Designing an antibody Fv against a YwpF-like protein

The target is a YwpF-like protein from Bacillaceae: MKSFRLISLQIVDEENVTDIEIKEGLIINKEDASGNWLIEVFVDEKFIPHFEEACEEQKDIVVQVVITKKENDPAAFKSKVCTIKRINGNASILLRGSLTKIKNDYPAMLLEYLLEQGFTGDDLLREFREKIVSRPKIVLPKKV

The starting Fv is: VH: EVQLVESGGGLIQPGGSLRLSCAASGLTISDYIMHWVRQAPGKGLEWVSVLFWSGSSFYADSVKGRFTISRNNSKNTLYLQMNSLRAEDTAIYYCARGNHPQQDSWGQGTLVTVSS VL: DIQMTQSPSSVSASVGDRVTITCRASQGDIIFLAWYQQKPGKAPQLLIYAEDKRASGVPPRFSGSGSGTDFTLTITSLQPEDFASYYCQQVILLLHITFGGGTKVEIK

A model of the two together, with the target as the first chain:
């Protein structure tokens, strides 16, 4: 199980990208057989309506997240909203999801890039693991 | 090797204040979610507070409004400011790095006794 | 809100015995469940995380299982060093972190 600081979250639908201002966020790769990721955000309660219908209907939503540093490329997750809890004018919202393939084949592109830079052996593996999580926009969503 | 060392415990009268410290080595505390957990003598573990990367903090209901978690990044030290202490706050207080999947690390604890 | 009920509160067992400790949540929204071992006079140590994953250095005789509201820690062959108290812990991420009441395992 690996956990990362969540920097930003956007809800993506067919026509819109809705930016959700987060006060704190956490993303966890459970590293389970099902490939589950857990995403929690602490937000102003005004953002609850953006999640409420999806939670009640257990319908999938797509979220784009930036992990670790705000300069990193977004990763996209096909997600269900598991829990919405109100806390003194704010809310904690928990999502469970998996990486989506909406973007290009990022792992293959990242590997080719690192080989071009001359990384091999253990150095290549370390760089690949790091950058699959943190990479700039020219690559696909991050995958563990 | 990761080490967490608590200090600042002692005997205090009800209504008093104490500040606990947790000095970290082998890790940078601002990179982790940090916790305080307490254990009353002969009793179980009770979570007290958490401090996140942004400085966001959360507290158990039993301590809200009386305790404040904080850190000083240049000293790599976590703090728990405890005000308006009560007899039921008597416990060993542990600081802990609670964010798995790597190694969770606990300090040895510092005893706080609140008694007349 | 969410309460963790842990049972039994104590158990006496012999070396080699199978010991089962259960933890029940009052609601079924547990996202992350961990087990801790605490030996007398020592700080707690992480034993099991994410319901069934052993922490680094934990022997294979320890296993976790369960889902929803019911979770189990099993020791398949009790050893003398396993004399300790065991605590379950639920984490609903930022909101709620709760320990079970503990189970004391005593070696006969």
């Amino acid at each position: 199980m690996k956990s990362f600081r969540l920097i930003s979250l956007q809800i993506v639908d067919e026509e819109n990208v809705t930016d959700i201002e987060i006060k704190e966020g956490l993303i966890i790769n459970k590293e389970d057989a099902s490939g589950n990721w857990l995403i929690e955000v602490f937000v102003d309660e005004k953002f609850i309506p953006h999640f409420e219908e999806a939670c009640e209907e257990q319908k999938d939503i797509v979220v784009q997240v930036v992990i670790t540093k705000k300069e990193n490329d977004p990763a996209a997750f096909k997600s269900k909203v598991c829990t919405i809890k109100r806390i003194n004018g704010n809310a904690s919202i928990l999502l469970r999801g998996s990486l989506t393939k909406i973007k290009n084949d990022y792992p293959a592109m990242l590997l080719e890039y690192l080989l071009e830079q001359g990384f091999t052996g253990d150095d290549l593996l370390r760089e690949f693991r790091e950058k699959i999580v943190s990479r700039p926009k020219i690559v696909l969503p991050k995958k563990v | 090797e990761v080490q967490l060392v608590e200090s600042g415990g002692g005997l205090i009268q009800p209504g008093g204040s104490l500040r606990l410290s947790c000095a970290a080595s082998g890790l940078t505390i601002s990179d982790y979610i940090m916790h305080w957990v307490r254990q009353a003598p002969g009793k179980g573990l009770e979570w007290v507070s958490v401090l996140f990367w942004s400085g966001s903090s959360f507290y158990a209901d039993s301590v809200k409004g009386r305790f404040t978690i904080s850190r000083n990044n240049s000293k790599n030290t976590l703090y728990l400011q405890m005000n308006s202490l009560r007899a039921e706050d008597t416990a060993i207080y542990y600081c802990a790095r609670g964010n798995h999947p790597q190694q969770d690390s606990w300090g040895q604890g510092t005893l706080v006794t609140v008694s007349s | 809100d969410i309460q963790m009920t842990q049972s039994p509160s104590s158990v006496s067992a012999s070396v080699g015995d199978r010991v089962t400790i259960t933890c029940r949540a009052s609601q079924g929204d547990i996202i992350f469940l961990a087990w801790y071992q605490q030996k007398p006079g020592k700080a707690p140590q992480l034993l099991i995380y994410a319901e069934d994953k052993r922490a680094s250095g934990v022997p294979p005789r320890f296993s976790g299982s369960g889902s929803g509201t019911d979770f189990t820690l099993t020791i398949t062959s009790l050893q003398p060093e396993d004399f300790a108290s065991y605590y379950c812990q639920q984490v609903i991420l930022l909101l709620h972190i709760t320990f079970g009441g503990g189970t004391k395992v005593e070696i006969k």

The site lies mostly on strands. It combines hydrophobic residues such as L26, I28 and F42 with the charged E24, E40 and K85, while loops supply M1 and K30. Binder residues are always marked VH or VL, and unmarked residues belong to the target. Numbering is sequential along each chain.

All structures and binding outcomes here are computed, not measured. Each candidate is made from the best design so far, the incumbent, and compared with it.

1. The first candidate is VL E51->D + VL L95->I. The glutamate forms a salt bridge with K30, and the leucine rests against K85, I87 and S92. The pair is predicted to be tolerated, without gain, and is not kept. Aspartate preserves the bridge and isoleucine retains I87, so these similar side chains probably do similar jobs.

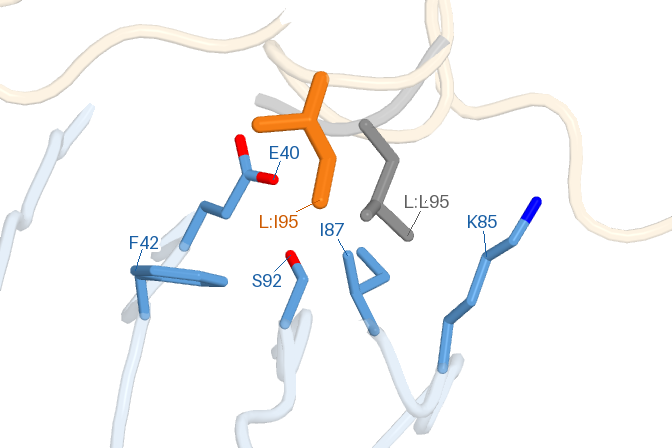
VL L95->I, with the old side chain gray, the new one orange, and target residues including K85, I87 and S92 blue. Only one of the repeated predictions is pictured each time, with dashes for its possible hydrogen bonds; the text follows the consensus of the predictions, so the two can differ.

2. In VH S54->K + VL I92->L, the original serine hydrogen-bonds to E24, while the isoleucine only grazes E40. The predicted effect is positive, and this becomes the incumbent. Lysine lies against E24 and keeps a backbone hydrogen bond, while VH G55 and VH S56 gain bonds to the same residue. Leucine remains peripheral. A better-seated CDR-H2 loop may explain the gain, though neither change is tested alone.

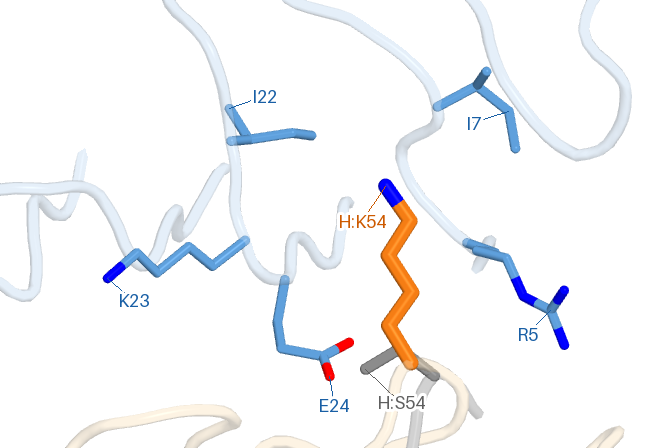
VH S54->K beside target I22, K23 and E24.

3. VH P101->V + VL L95->R replaces a proline touching M1 and S3 and a leucine touching K85 and S92. This is expected to help, and both changes carry forward. Valine keeps M1, arginine reaches K85, I87 and S92, and VH H100 gains a hydrogen bond to S3 and contact with L26. The benefit could come from freeing CDR-H3 of a rigid proline, from arginine's long reach, or both.

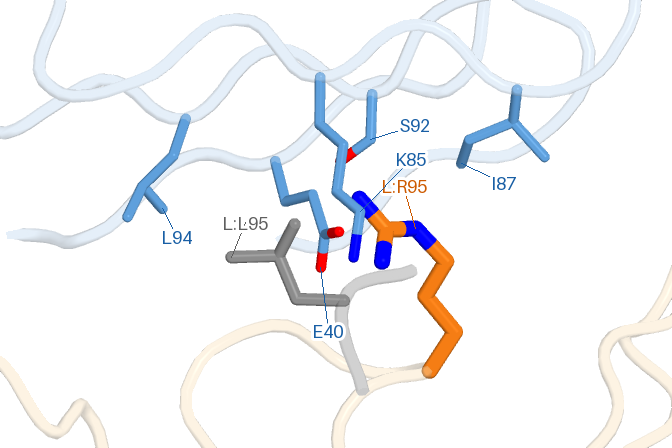
VL L95->R among target E40, K85, I87 and S92.

4. Next comes VL F32->L + VL L94->F. The old phenylalanine contacts M1; the old leucine meets E40 through packing and a backbone hydrogen bond. The candidate is predicted to bind more tightly and takes over as incumbent. VL L32 touches both M1 and I28. VL F94 loses the hydrogen bond but spreads over E24, G25, E40, V41 and F42. Broader packing at the two positions is the likely reason.

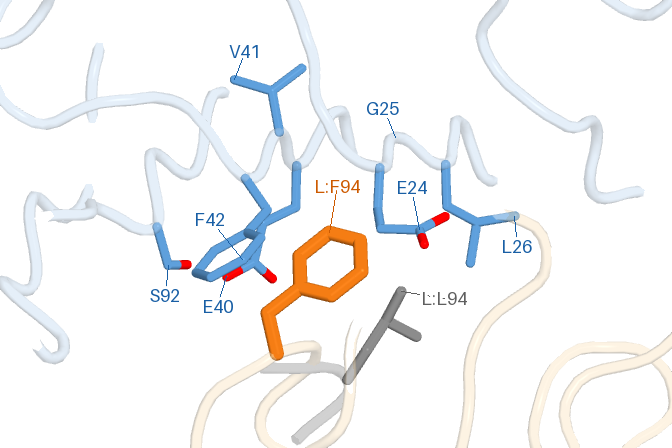
VL L94->F near target E24, G25, E40, V41 and F42, with the old binder laid onto the new pose.

5. VL E51->Y + VL L93->T alters the salt-bridge partner of K30 and a leucine lying against L26 and E40. The predicted effect is strongly negative, so the incumbent stays. Tyrosine scarcely reaches K30, and threonine keeps E40 but loses L26. Giving up a charge pair and a hydrophobic contact together plausibly explains the cost.

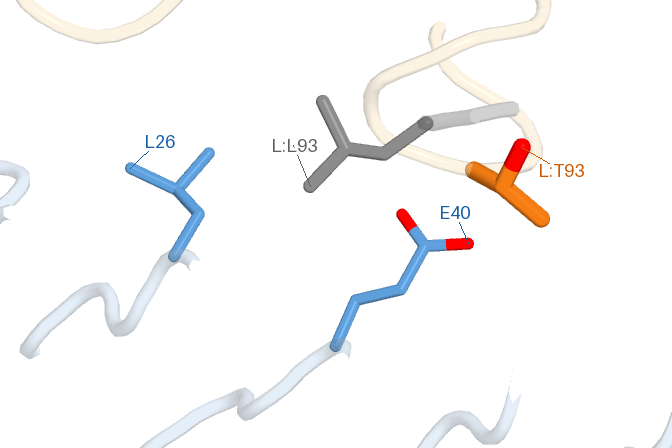
VL L93->T beside target L26 and E40.

6. Consider VH S56->T + VL R95->F. The serine hydrogen-bonds to E24 and touches F42; the arginine contacts K85 and S92 and, in this incumbent, forms a salt bridge with E40. The predicted effect is neutral, and neither change is adopted. Threonine's hydroxyl preserves the serine's bonding. Phenylalanine lies against K85 and I87, packing that may offset the lost bridge.

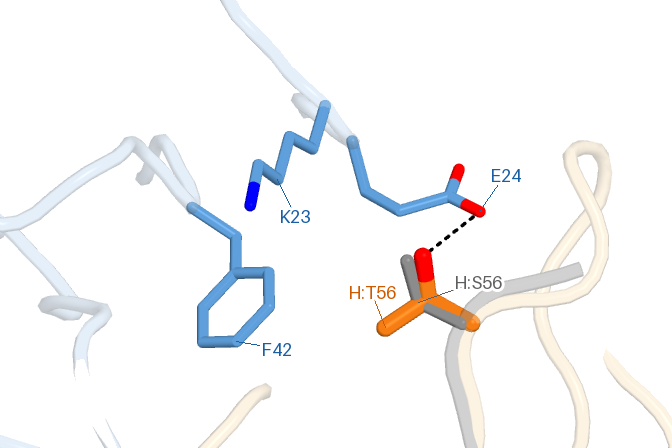
VH S56->T with target K23, E24 and F42.

7. VH F52->Y + VH F58->W enlarges two rings that rest on E24 and F42, respectively. The pair is expected to hurt greatly and is dropped. Both rings keep their partners, but VH K54 loses I22 and K23, and VL I31 loses a backbone hydrogen bond to K30. The rings' own contacts do not explain the result; extra bulk may shift the binder.

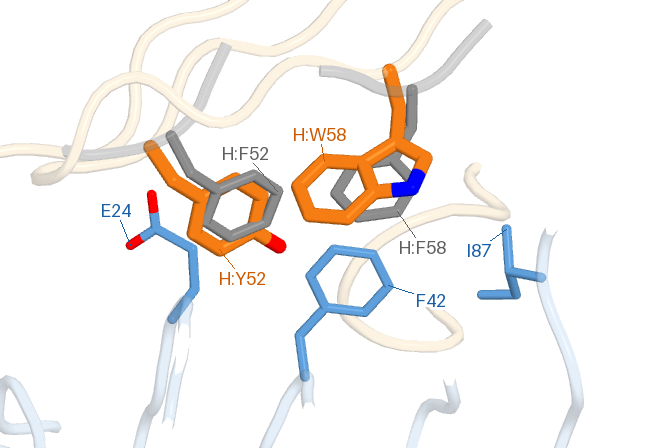
VH F52->Y + VH F58->W near target E24, F42 and I87.

8. With VH F52->N + VH W53->Y, the residues replaced are the phenylalanine on E24 and a tryptophan covering R5 and L26. This candidate is predicted to bind much more weakly and is set aside. Tyrosine retains the tryptophan's partners, but asparagine hardly meets E24, and VH K54 and VH S56 also lose contacts. The original rings may support the whole loop.

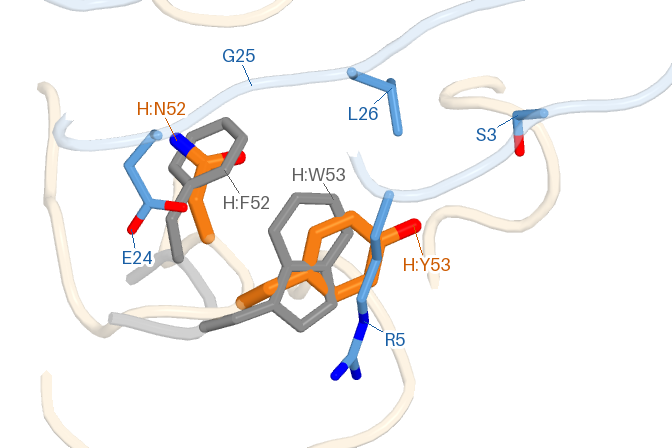
VH F52->N + VH W53->Y facing target R5, E24 and L26.

9. VL I31->T + VL L93->E makes two hydrophobic positions polar. The isoleucine touches target L94 and has a backbone hydrogen bond to K30; the leucine contacts L26 and E40. The pair is predicted to be damaging and is not retained. Threonine keeps the bond but loses target L94. Glutamate instead hydrogen-bonds to T83 and forms a salt bridge with K85, apparently too little to repay the lost packing.

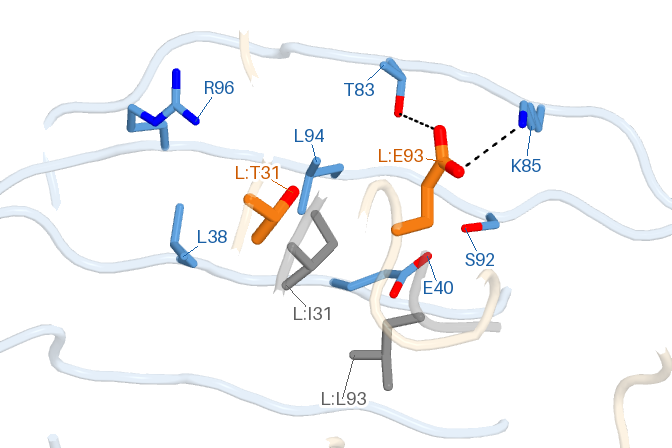
VL I31->T + VL L93->E with target E40, T83, K85 and L94.

10. In VH S56->E + VL I31->V, the serine starts against E24 and F42, and the isoleucine against K30 and target L94. Predicted binding is essentially unchanged, so the incumbent remains. Glutamate loses the hydroxyl's hydrogen bond but keeps the backbone bond and packing, adding K23. Valine reproduces the isoleucine's contacts. The serine hydroxyl therefore looks dispensable.

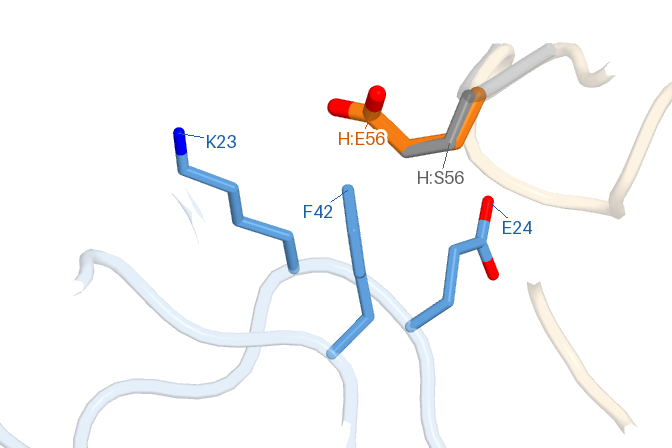
VH S56->E next to target K23, E24 and F42.

11. VH F52->N + VL A50->E replaces the ring on E24 and an alanine touching M1. A large negative effect is predicted, and the candidate is discarded. Glutamate still contacts M1, while asparagine only brushes E24. VH K54 and VH S56 lose the same contacts as in candidate 8, which suggests the shared asparagine is responsible, although the glutamate may contribute.

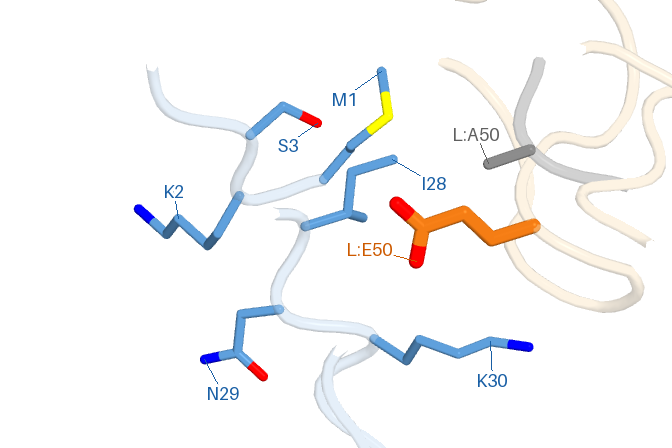
VL A50->E near target M1, I28 and K30.

12. VH F52->E + VL E51->W changes both the ring on E24 and the acid paired with K30. This is predicted to be severely damaging, and the incumbent stands. The model cannot place this binder reliably, so its contacts are unknown. Repulsion from E24 and loss of the K30 salt bridge are plausible causes.

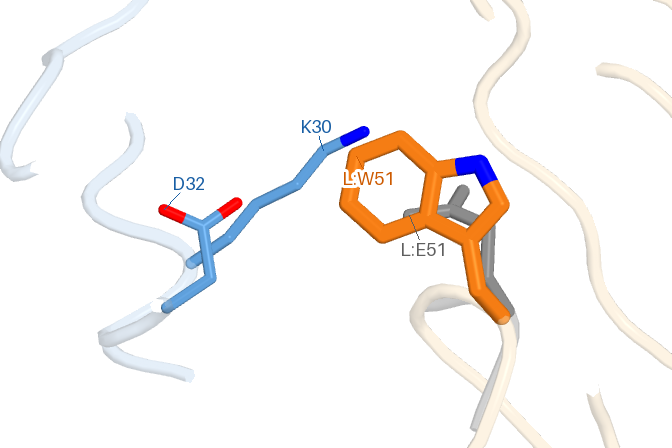
VL E51->W near target K30 and D32, with the variant laid onto the incumbent's pose.

13. Take VH F52->V + VH K54->R. The phenylalanine contacts E24; the lysine touches K23 and hydrogen-bonds with I22 and E24. The pair is expected to hurt and is not carried forward. Valine still meets E24, and arginine keeps both bonds but loses K23. VL L32 trades M1 and I28 for K30 and L38, suggesting a less favorable seating across the interface.

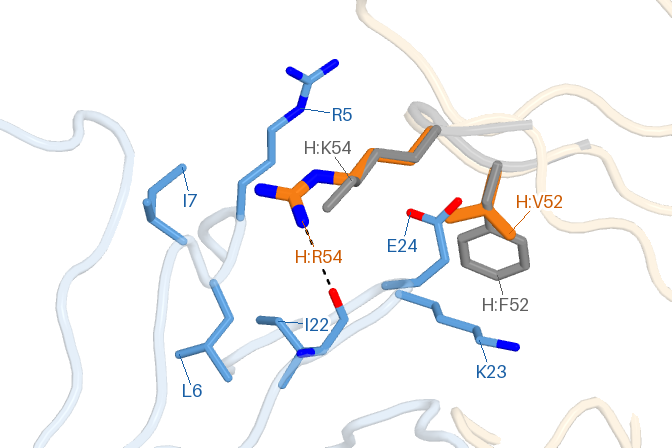
VH F52->V + VH K54->R beside target I22, K23 and E24.

14. VH V101->E + VL A50->K puts charges where valine grazes L26 and alanine touches M1. The changes are predicted to be tolerated but bring no advantage, so neither is kept. Lysine forms a salt bridge with E31 and hydrogen-bonds to the N29 backbone. Glutamate contacts L26 but sits near the like-charged E40, and several contacts with M1 disappear. Gains and losses probably cancel.

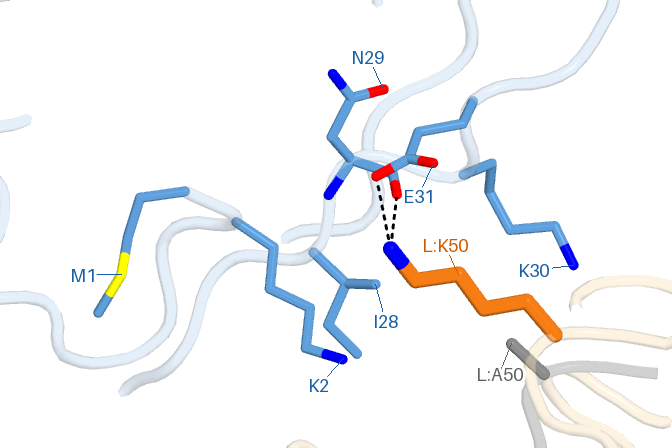
VL A50->K with target M1, N29 and E31.

15. VL E51->I + VL R95->S replaces the salt-bridge partners of K30 and E40; the arginine also touches K85 and S92. The candidate is predicted to bind more weakly and is not adopted. Isoleucine finds no consistent partner, and serine only skims K85 and I87. Since candidate 6 tolerates losing the E40 bridge, the likelier costs are the K30 bridge and the arginine's packing.

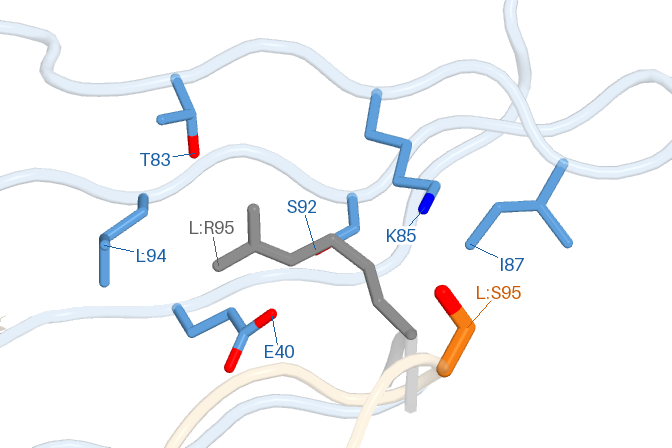
VL R95->S among target E40, K85, I87 and S92.

The best design overall is candidate 4, predicted to bind far more tightly than the start, with a confidently modelled interface. It carries VH S54->K + VH P101->V + VL F32->L + VL I92->L + VL L94->F + VL L95->R.

Its sequence is: VH: EVQLVESGGGLIQPGGSLRLSCAASGLTISDYIMHWVRQAPGKGLEWVSVLFWKGSSFYADSVKGRFTISRNNSKNTLYLQMNSLRAEDTAIYYCARGNHVQQDSWGQGTLVTVSS VL: DIQMTQSPSSVSASVGDRVTITCRASQGDIILLAWYQQKPGKAPQLLIYAEDKRASGVPPRFSGSGSGTDFTLTITSLQPEDFASYYCQQVLLFRHITFGGGTKVEIK

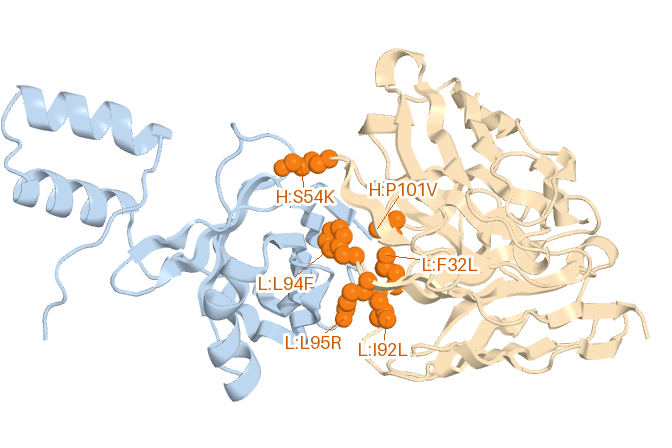
The final complex, with the target pale blue, the binder pale orange, and side chains that differ from the start as orange spheres.

What does this target want? The predictions favor a CDR-H2 loop fitted closely around E24, with backbone hydrogen bonds from VH K54, VH G55 and VH S56. Aromatics flank them: VH F52 on E24, VH W53 on R5 and L26, and VH F58 on F42. In CDR-H3, VH H100 covers M1 to S3.

On VL, they favor an aromatic at VL 94 spanning E24 and F42, hydrophobic side chains at VL 31, VL 32 and VL 93, and an acid at VL 51 facing K30. VL 95 seems to need enough bulk to reach K85, with arginine or phenylalanine serving. VH 56 accepts some variety.

The predictions argue against replacing VH F52, removing the charge at VL 51, or making VL 93 polar. Every candidate doing so fares worse in the model, although each also carries a second change, so these preferences are inferred from recurring patterns.